A protein surface made of helices, strands and loops presents hydrophobic side chains, charged groups and bare backbone side by side. A binder must cover the nonpolar parts while compensating any polar group that it takes away from water. Here a nanobody (VHH) faces that problem on a HAD family hydrolase from Chloroflexota. All structures and binding effects below are computational predictions, with no experimental measurement behind them.

Target sequence: MNIYFDCDYTLITWDGKLRPKVEDTFRKLKEDGHDIYVWSGVGIRWLEVRRHNLEQYVTDCFHKPLFDYERKMQEFGIDPRPDIIVDDYLEITRFFGGIRITPYVYEKLDDRDMDKVYQFISSVSSNQRPDFTLNS

Starting nanobody: QVQLVESGGGLVRTGGSLRLSCAASGSIAGFAAVKWYRQAPGLQREWIATITGRGYVSYASSVEGRFTGSRENEETVYLYLNNLEPEDTAVYYCEVLTAEDLESYWGQGTQVTVSS

A model of the two together, with the target as the first chain:
């Protein structure tokens, strides 16, 4: 799957500190065969990706649409399309399909929301039989 | 408060087509993913398709090329069933995984019956 992560307040704090478990999550997602993208309303964030030594996991970086999403996707030349997004804004996650993550504004070293993101993406990509049983 | 309703099932002849829908009612924050399953009598539930985003669809090999999934909007997805065979007879279920609470919700199913 093509997985798009918002940068500010999803991966990093207001002052650029990395959220816990981002590297571990990116590594596991790559091991599972996913492609990882980073997008931001601020612009193309390769510098932030490199500053945190994440470039080996990230396939590309884009300018993120903030409104008029389909038109902006074409205008910004975003390809491939997101299969799942991870963002702190609910509206964009509703539109593209994805996970609304709690904003990471200030450093919190015991934050484990990236582990939850990984488990959720794994459950979406799983072909395993569900637990649901009508007659048990 | 969230309810999922599968619809569009019915009786069709071999080679026929149906469109299943999975629609949410109530206060869903949005779909992260929708998964389709089916269960034939006496068999285990089988995964058949996953729909994420506005364009990604993955299929089980048993239905690939015959079934087509699409996301209509934030609250509705479709599964188009083409070239149906008697072995496609089952109750079809959708599972919705929500964006905000990371929970899954299930519908009650819709019966598809394919006659020879």
């Amino acid at each position: 799957m093509n997985i798009y992560f918002d940068c500010d307040y999803t991966l990093i704090t207001w002052d650029g500190k990395l959220r816990p478990k981002v590297e571990d999550t990116f590594r596991k997602l790559k091991e599972d065969g996913h492609d990882i993208y980073v997008w931001s309303g601020v612009g193309i964030r390769w510098l932030e990706v490199r500053r945190h030594n994440l470039e080996q996991y990230v396939t590309d970086c884009f300018h993120k649409p903030l409104f008029d999403y389909e038109r902006k996707m074409q205008e910004f030349g975003i390809d491939p399309r997101p299969d799942i997004i991870v963002d702190d804004y609910l509206e964009i996650t509703r539109f593209f399909g994805g996970i609304r993550i709690t904003p990471y504004v200030y450093e919190k070293l015991d934050d484990r929301d990236m582990d939850k993101v990984y488990q959720f993406i794994s459950s979406v990509s799983s072909n395993q039989r569900p637990d649901f049983t009508l007659n048990s | 408060q969230v309810q999922l309703v599968e619809s569009g099932g019915g009786l069709v002849r071999t080679g026929g087509s149906l469109r299943l829908s999975c629609a949410a009612s109530g206060s869903i924050a949005g779909f992260a993913a929708v998964k389709w399953y089916r269960q034939a009598p006496g068999l285990q539930r089988e995964w058949i398709a996953t729909i994420t985003g506005r364009g990604y669809v993955s299929y089980a090999s048993s239905v690939e090329g015959r079934f087509t999934g699409s996301r209509e909007n934030e609250e509705t997805v479709y599964l188009y069933l083409n070239n149906l065979e008697p072995e496609d007879t089952a109750v079809y279920y959708c599972e919705v995984l929500t964006a905000e609470d990371l929970e899954s919700y299930w519908g009650q199913g819709t019966q598809v019956t394919v006659s020879s």

Residues are numbered sequentially along each chain, not by an antibody scheme. Each trial modifies the best design so far, called the parent.

Trial 1 makes I28W in CDR1. The starting nanobody cannot be placed reliably on the target, so the contacts of Ile28 are unknown. Given I28W, the variant is expected to surpass the parent in binding, and the substitution is kept. Trp28 only grazes target Arg94, which does not explain the gain.

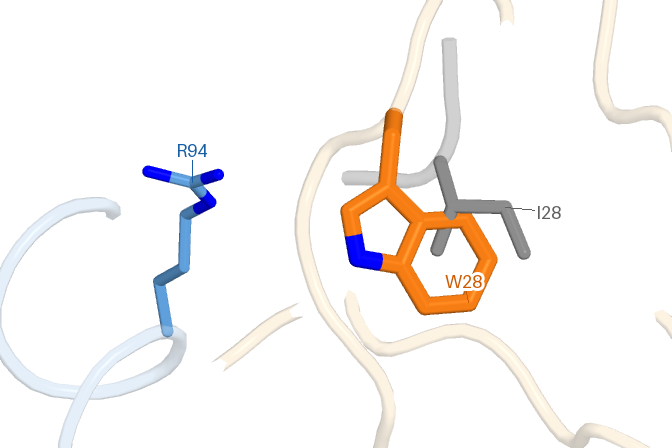
I28W beside target Arg94, with the old side chain gray, the new one orange and target residues blue. Only one of the repeated predictions is pictured each time, with dashes for its possible hydrogen bonds; the text counts only contacts that most of the models share.

Trial 2 makes L97I in CDR3, where Leu97 rests against target Phe120. The substitution improves predicted binding and is carried forward. Ile97 still meets Phe120, binder Ala33 shifts from target Val124 to Phe120, and binder Trp47 reaches target Gln128. Branching closer to the backbone may let the binder settle better around the aromatic ring.

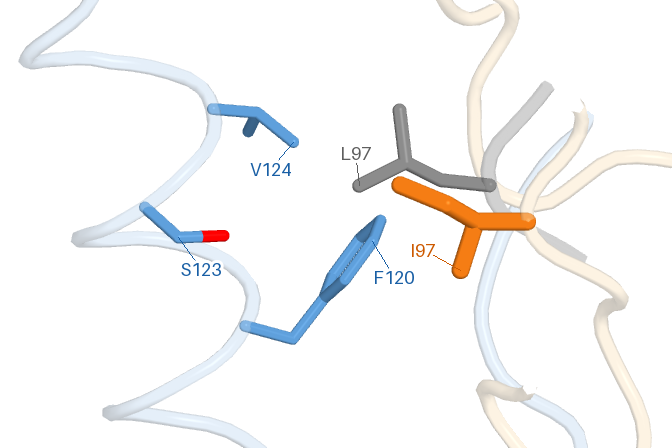
L97I with target Phe120, Ser123 and Val124.

Trial 3 makes T52V+E100I. In CDR2, Thr52 touches target Ile84 and hydrogen-bonds to the backbone of target Asp83; in CDR3, Glu100 lies against target Leu90. The modelled complex is likely tighter than the parent's, and both substitutions stay. Val52 contacts target Met1, Ile84 and Val124, and Ile100 still meets Leu90, although binder Gly53 loses a backbone hydrogen bond to Asp83 in this model. Valine plausibly suits its nonpolar neighbors better than threonine, but neither substitution is tested alone.

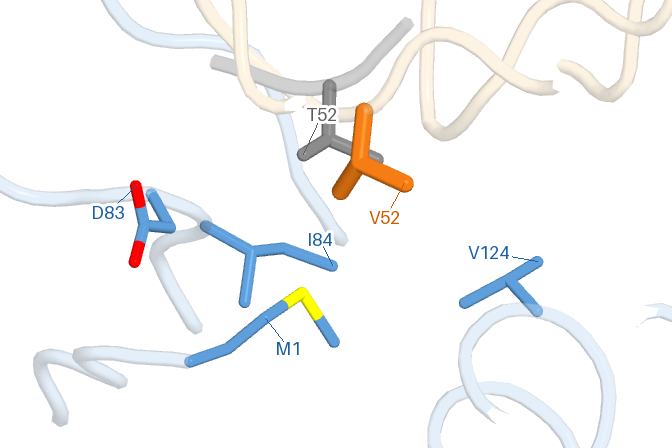
T52V with target Met1, Asp83, Ile84 and Val124.

Trial 4 makes R54Y in CDR2. Arg54 lies against target Phe95 and Phe96 and hydrogen-bonds to the backbone of each. Predicted binding after R54Y is stronger, and the variant becomes the parent. Tyr54 only brushes those residues and target Arg81, while framework Tyr37 and Arg45 gain contact with target Phe132, and framework Trp47 with target Pro130. The benefit may therefore be indirect.

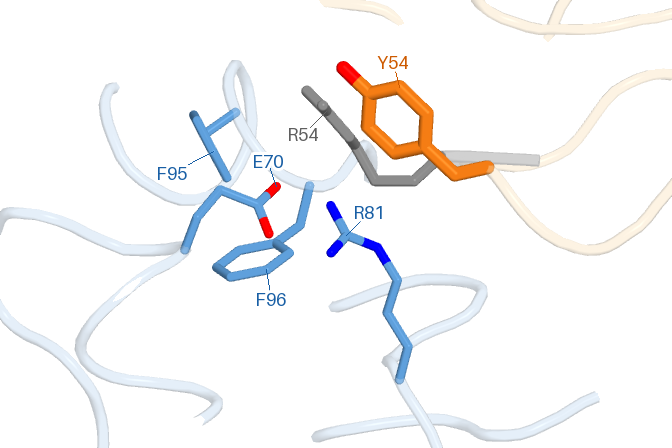
R54Y with target Glu70, Arg81, Phe95 and Phe96.

Trial 5 makes W28D+S58T. Trp28 skims target Leu90 and Arg94, and Ser58 in CDR2 hydrogen-bonds to target Asn127. With this pair, the variant is expected to outperform the parent, and both are retained. Asp28 is as peripheral as the tryptophan, and Thr58 lightly touches target Val124 and Asn127. Binder Ala29, however, now contacts Leu90 and forms backbone hydrogen bonds with target Thr93 and Arg94. This closer seating of CDR1 may outweigh contacts lost by binder Tyr37, Trp47 and Tyr56.

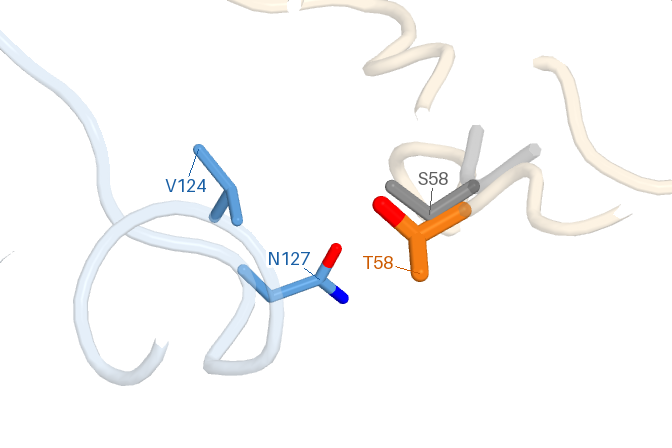
S58T with target Val124 and Asn127.

Trial 6 makes K35F+L102V. Lys35 in CDR1 scarcely reaches target Ser123 and Val124, while Leu102 in CDR3 sits on target Ile99 and Phe120. The pair severely impairs predicted binding and is discarded. Phe35 contacts target Val124, Asn127 and Arg129, Val102 trades Ile99 for target Leu134, and binder Ala29 loses its newly gained contacts. Added bulk at one position or shorter reach at the other may shift the whole binder.

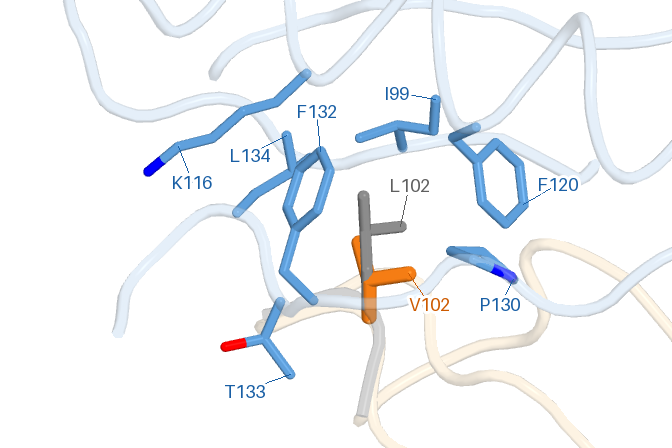
L102V with target residues including Ile99, Phe120 and Leu134.

Trial 7 makes S27N in CDR1, where the Ser27 backbone hydrogen-bonds to target Arg94. The modelled complex is likely about as tight as before, so the parent stands. Asn27 keeps the bond, as suits a main-chain interaction. Binder Ala29 loses contact with target Arg100, and framework Glu74 its salt bridge to Arg94, at no evident cost.

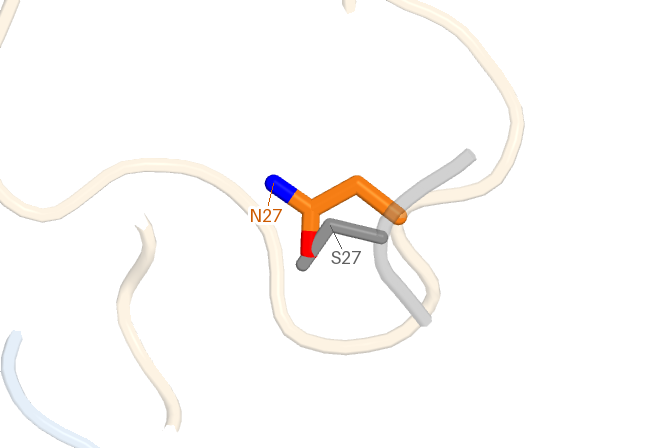
S27N in the binder's CDR1.

Trial 8 makes D28N+T50V. Asp28 lies at the fringe of target Leu90 and Arg94, and Thr50 in CDR2 contacts target Val124. Computed binding is about the same, and neither substitution is adopted. Both new residues repeat the old contacts, suggesting that neither the aspartate charge nor the threonine hydroxyl is essential.

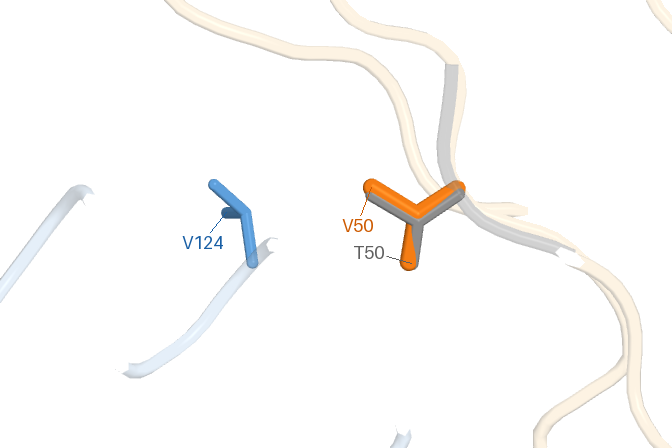
T50V with target Val124.

Trial 9 makes V52R+A99S. Val52 sits among target Met1, Ile84 and Val124, and Ala99 in CDR3 pairs backbone to backbone with target Arg100. Given these substitutions, the variant is expected to fall far short of the parent and is dropped. Arg52 hydrogen-bonds to the Val124 backbone but leaves Ile84, and Ser99 adds a bond to the backbone of target Gly98. Binder Ala29 loses target Leu90, Thr93 and Arg94. A charge among nonpolar groups may cost more than new hydrogen bonds repay, though the serine could also contribute.

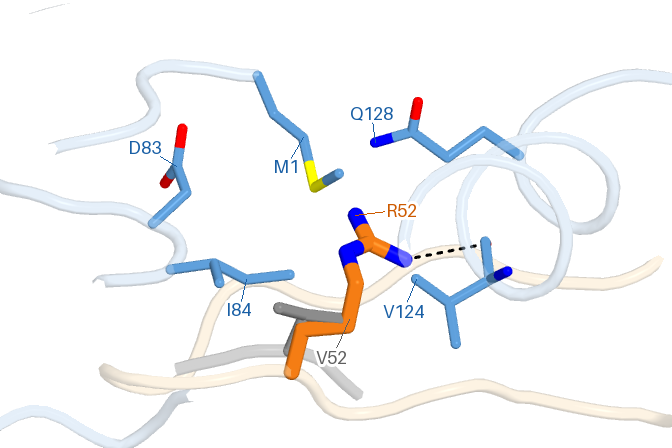
V52R with target Met1, Asp83, Ile84, Val124 and Gln128.

Trial 10 makes V52M, replacing the same valine beside target Met1, Ile84 and Val124. The substitution hardly moves predicted binding, so valine stays. Met52 keeps Met1 and Val124 but not Ile84, amid mixed gains and losses elsewhere. The position apparently tolerates a longer nonpolar side chain, making length alone an unlikely explanation for trial 9.

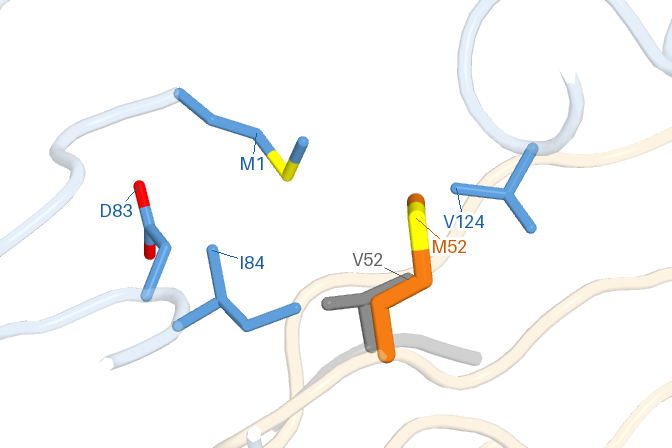
V52M with target Met1, Asp83, Ile84 and Val124.

Trial 11 makes F31L+Y59M. Phe31 in CDR1 shares a backbone hydrogen bond with target Gly98, and Tyr59 in CDR2 grazes target Asn127. The predicted complex is likely no tighter or looser, and the parent is retained. Leu31 preserves the bond and Met59 has no persistent contact, so neither aromatic ring seems necessary.

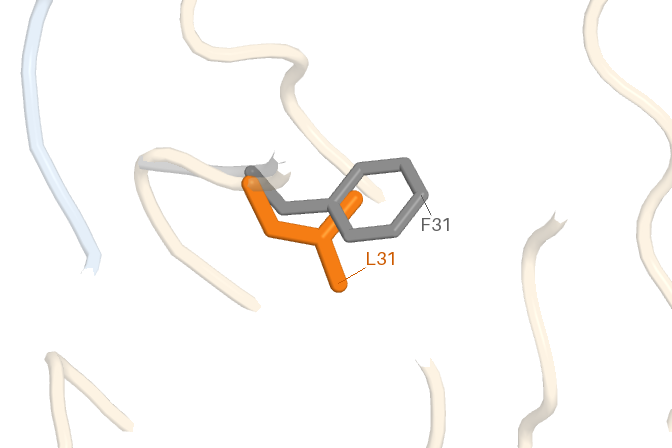
F31L in the binder's CDR1.

Trial 12 makes A32Y+I100D. Ala32 in CDR1 touches target Phe120, and Ile100 in this parent lies against target Arg100. Predicted binding is much weaker, and the pair is rejected. Tyr32 contacts target Ile84, Gly98, Ile99, Phe120 and Val124, while Asp100 touches Arg100 without forming a salt bridge. Binder Phe31 loses its bond to Gly98, and binder Thr50 and Tyr56 also lose contacts. The tyrosine may wedge the surfaces apart, or the carboxylate may be costly to desolvate.

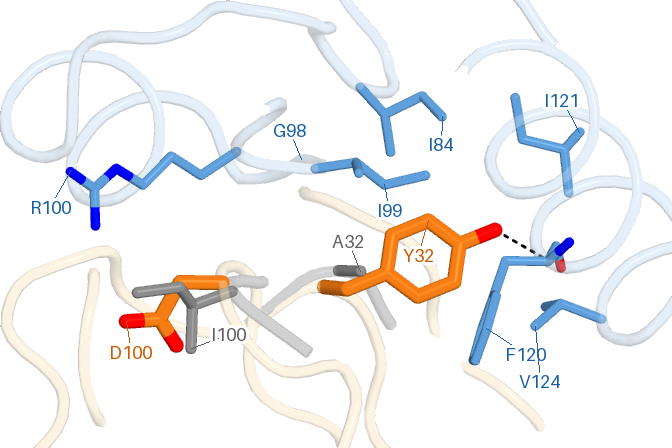
A32Y+I100D with target residues including Ile84, Gly98, Arg100 and Phe120.

Trial 13 makes G30Y in CDR1, where Gly30 only just reaches target Arg94. The variant is expected to bind less well than the parent and is set aside. Tyr30 contacts target Leu90, Glu91 and Arg94 and hydrogen-bonds to Glu91, but binder Ser27 and Ala29 lose backbone bonds to Arg94 and target Thr93, respectively. The loop may need glycine's small size or conformational freedom.

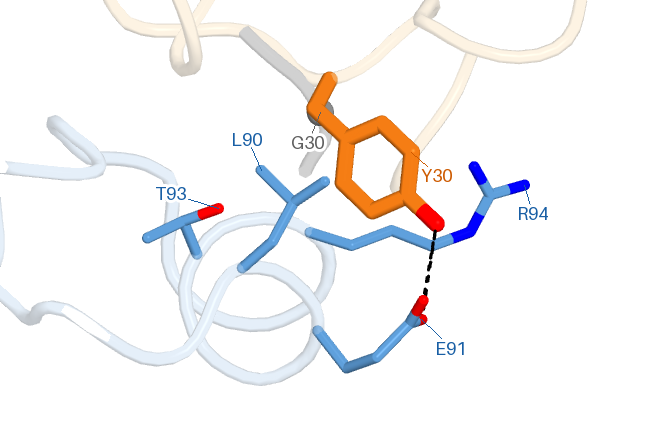
G30Y with target Leu90, Glu91, Thr93 and Arg94.

Trial 14 makes A99Q at the alanine whose backbone pairs with target Arg100. The substitution impairs predicted binding and is not kept. Gln99 retains that pairing and reaches target Leu90, Thr93 and Arg94, hydrogen-bonding to the latter two. Binder Ala29 loses exactly these partners, which suggests that the glutamine displaces CDR1.

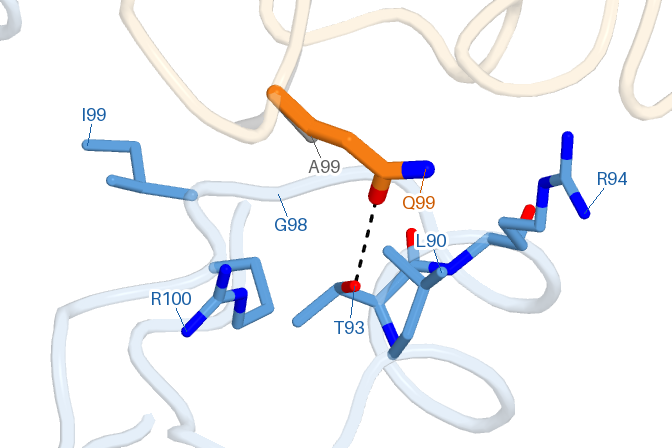
A99Q with target residues including Leu90, Thr93, Arg94 and Arg100.

Trial 15 makes S27Q at the serine whose backbone bonds to target Arg94. The modelled complex is likely about as tight as the parent's, and serine remains. Gln27 keeps the bond, as asparagine does, again suggesting little role for this side chain.

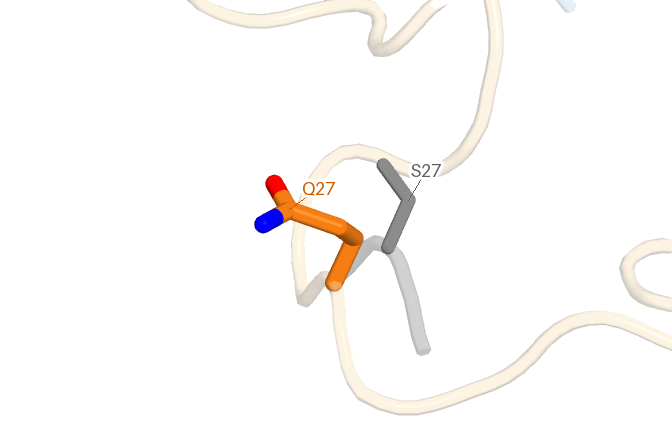
S27Q in the binder's CDR1.

The best design is that of trial 5, which carries I28D+T52V+R54Y+S58T+L97I+E100I relative to the start. It has a confidently modelled interface and is predicted to bind far better than the starting nanobody.

Final nanobody: QVQLVESGGGLVRTGGSLRLSCAASGSDAGFAAVKWYRQAPGLQREWIATIVGYGYVTYASSVEGRFTGSRENEETVYLYLNNLEPEDTAVYYCEVITAIDLESYWGQGTQVTVSS

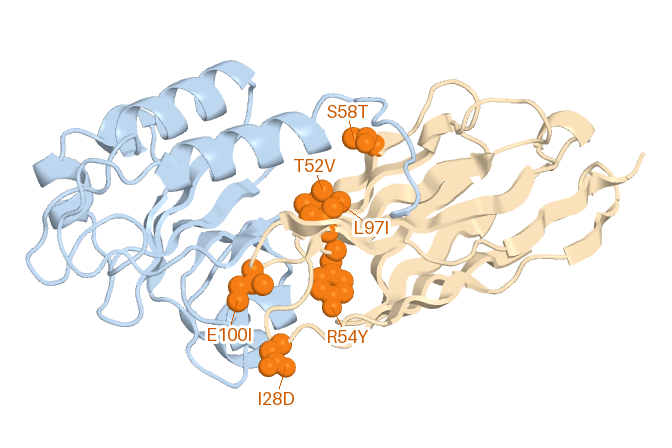
The final complex, with the target pale blue, the binder pale orange and side chains that differ from the start as orange spheres.

The predictions favor a binder that lays its backbone close to this target. Binder Ala29 hydrogen-bonds to target Thr93 and Arg94, and binder Ser27 to Arg94. Binder Phe31, Gly53 and Ala99 pair with the backbones of target Gly98, Asp83 and Arg100, respectively. Framework Arg71, Glu74 and Glu75 also engage Arg94, although the Glu74 salt bridge appears dispensable.

Beside these bonds, the models favor aliphatic side chains: binder Ala32, Ala33, Ile97 and Leu102 around target Phe120, valine or methionine at binder position 52 against target Met1 and Val124, and, judging only from paired substitutions, isoleucine over an acidic residue at binder position 100. Binder positions 27, 28, 31, 50 and 59 tolerate some variation. The predictions favor keeping binder positions 30 and 99 small and, less certainly, avoiding bulky rings at 32 and 35, a charge at 52 and a shorter side chain at 102. Above all, they disfavor new side-chain contacts that come at the expense of the CDR1 backbone hydrogen bonds.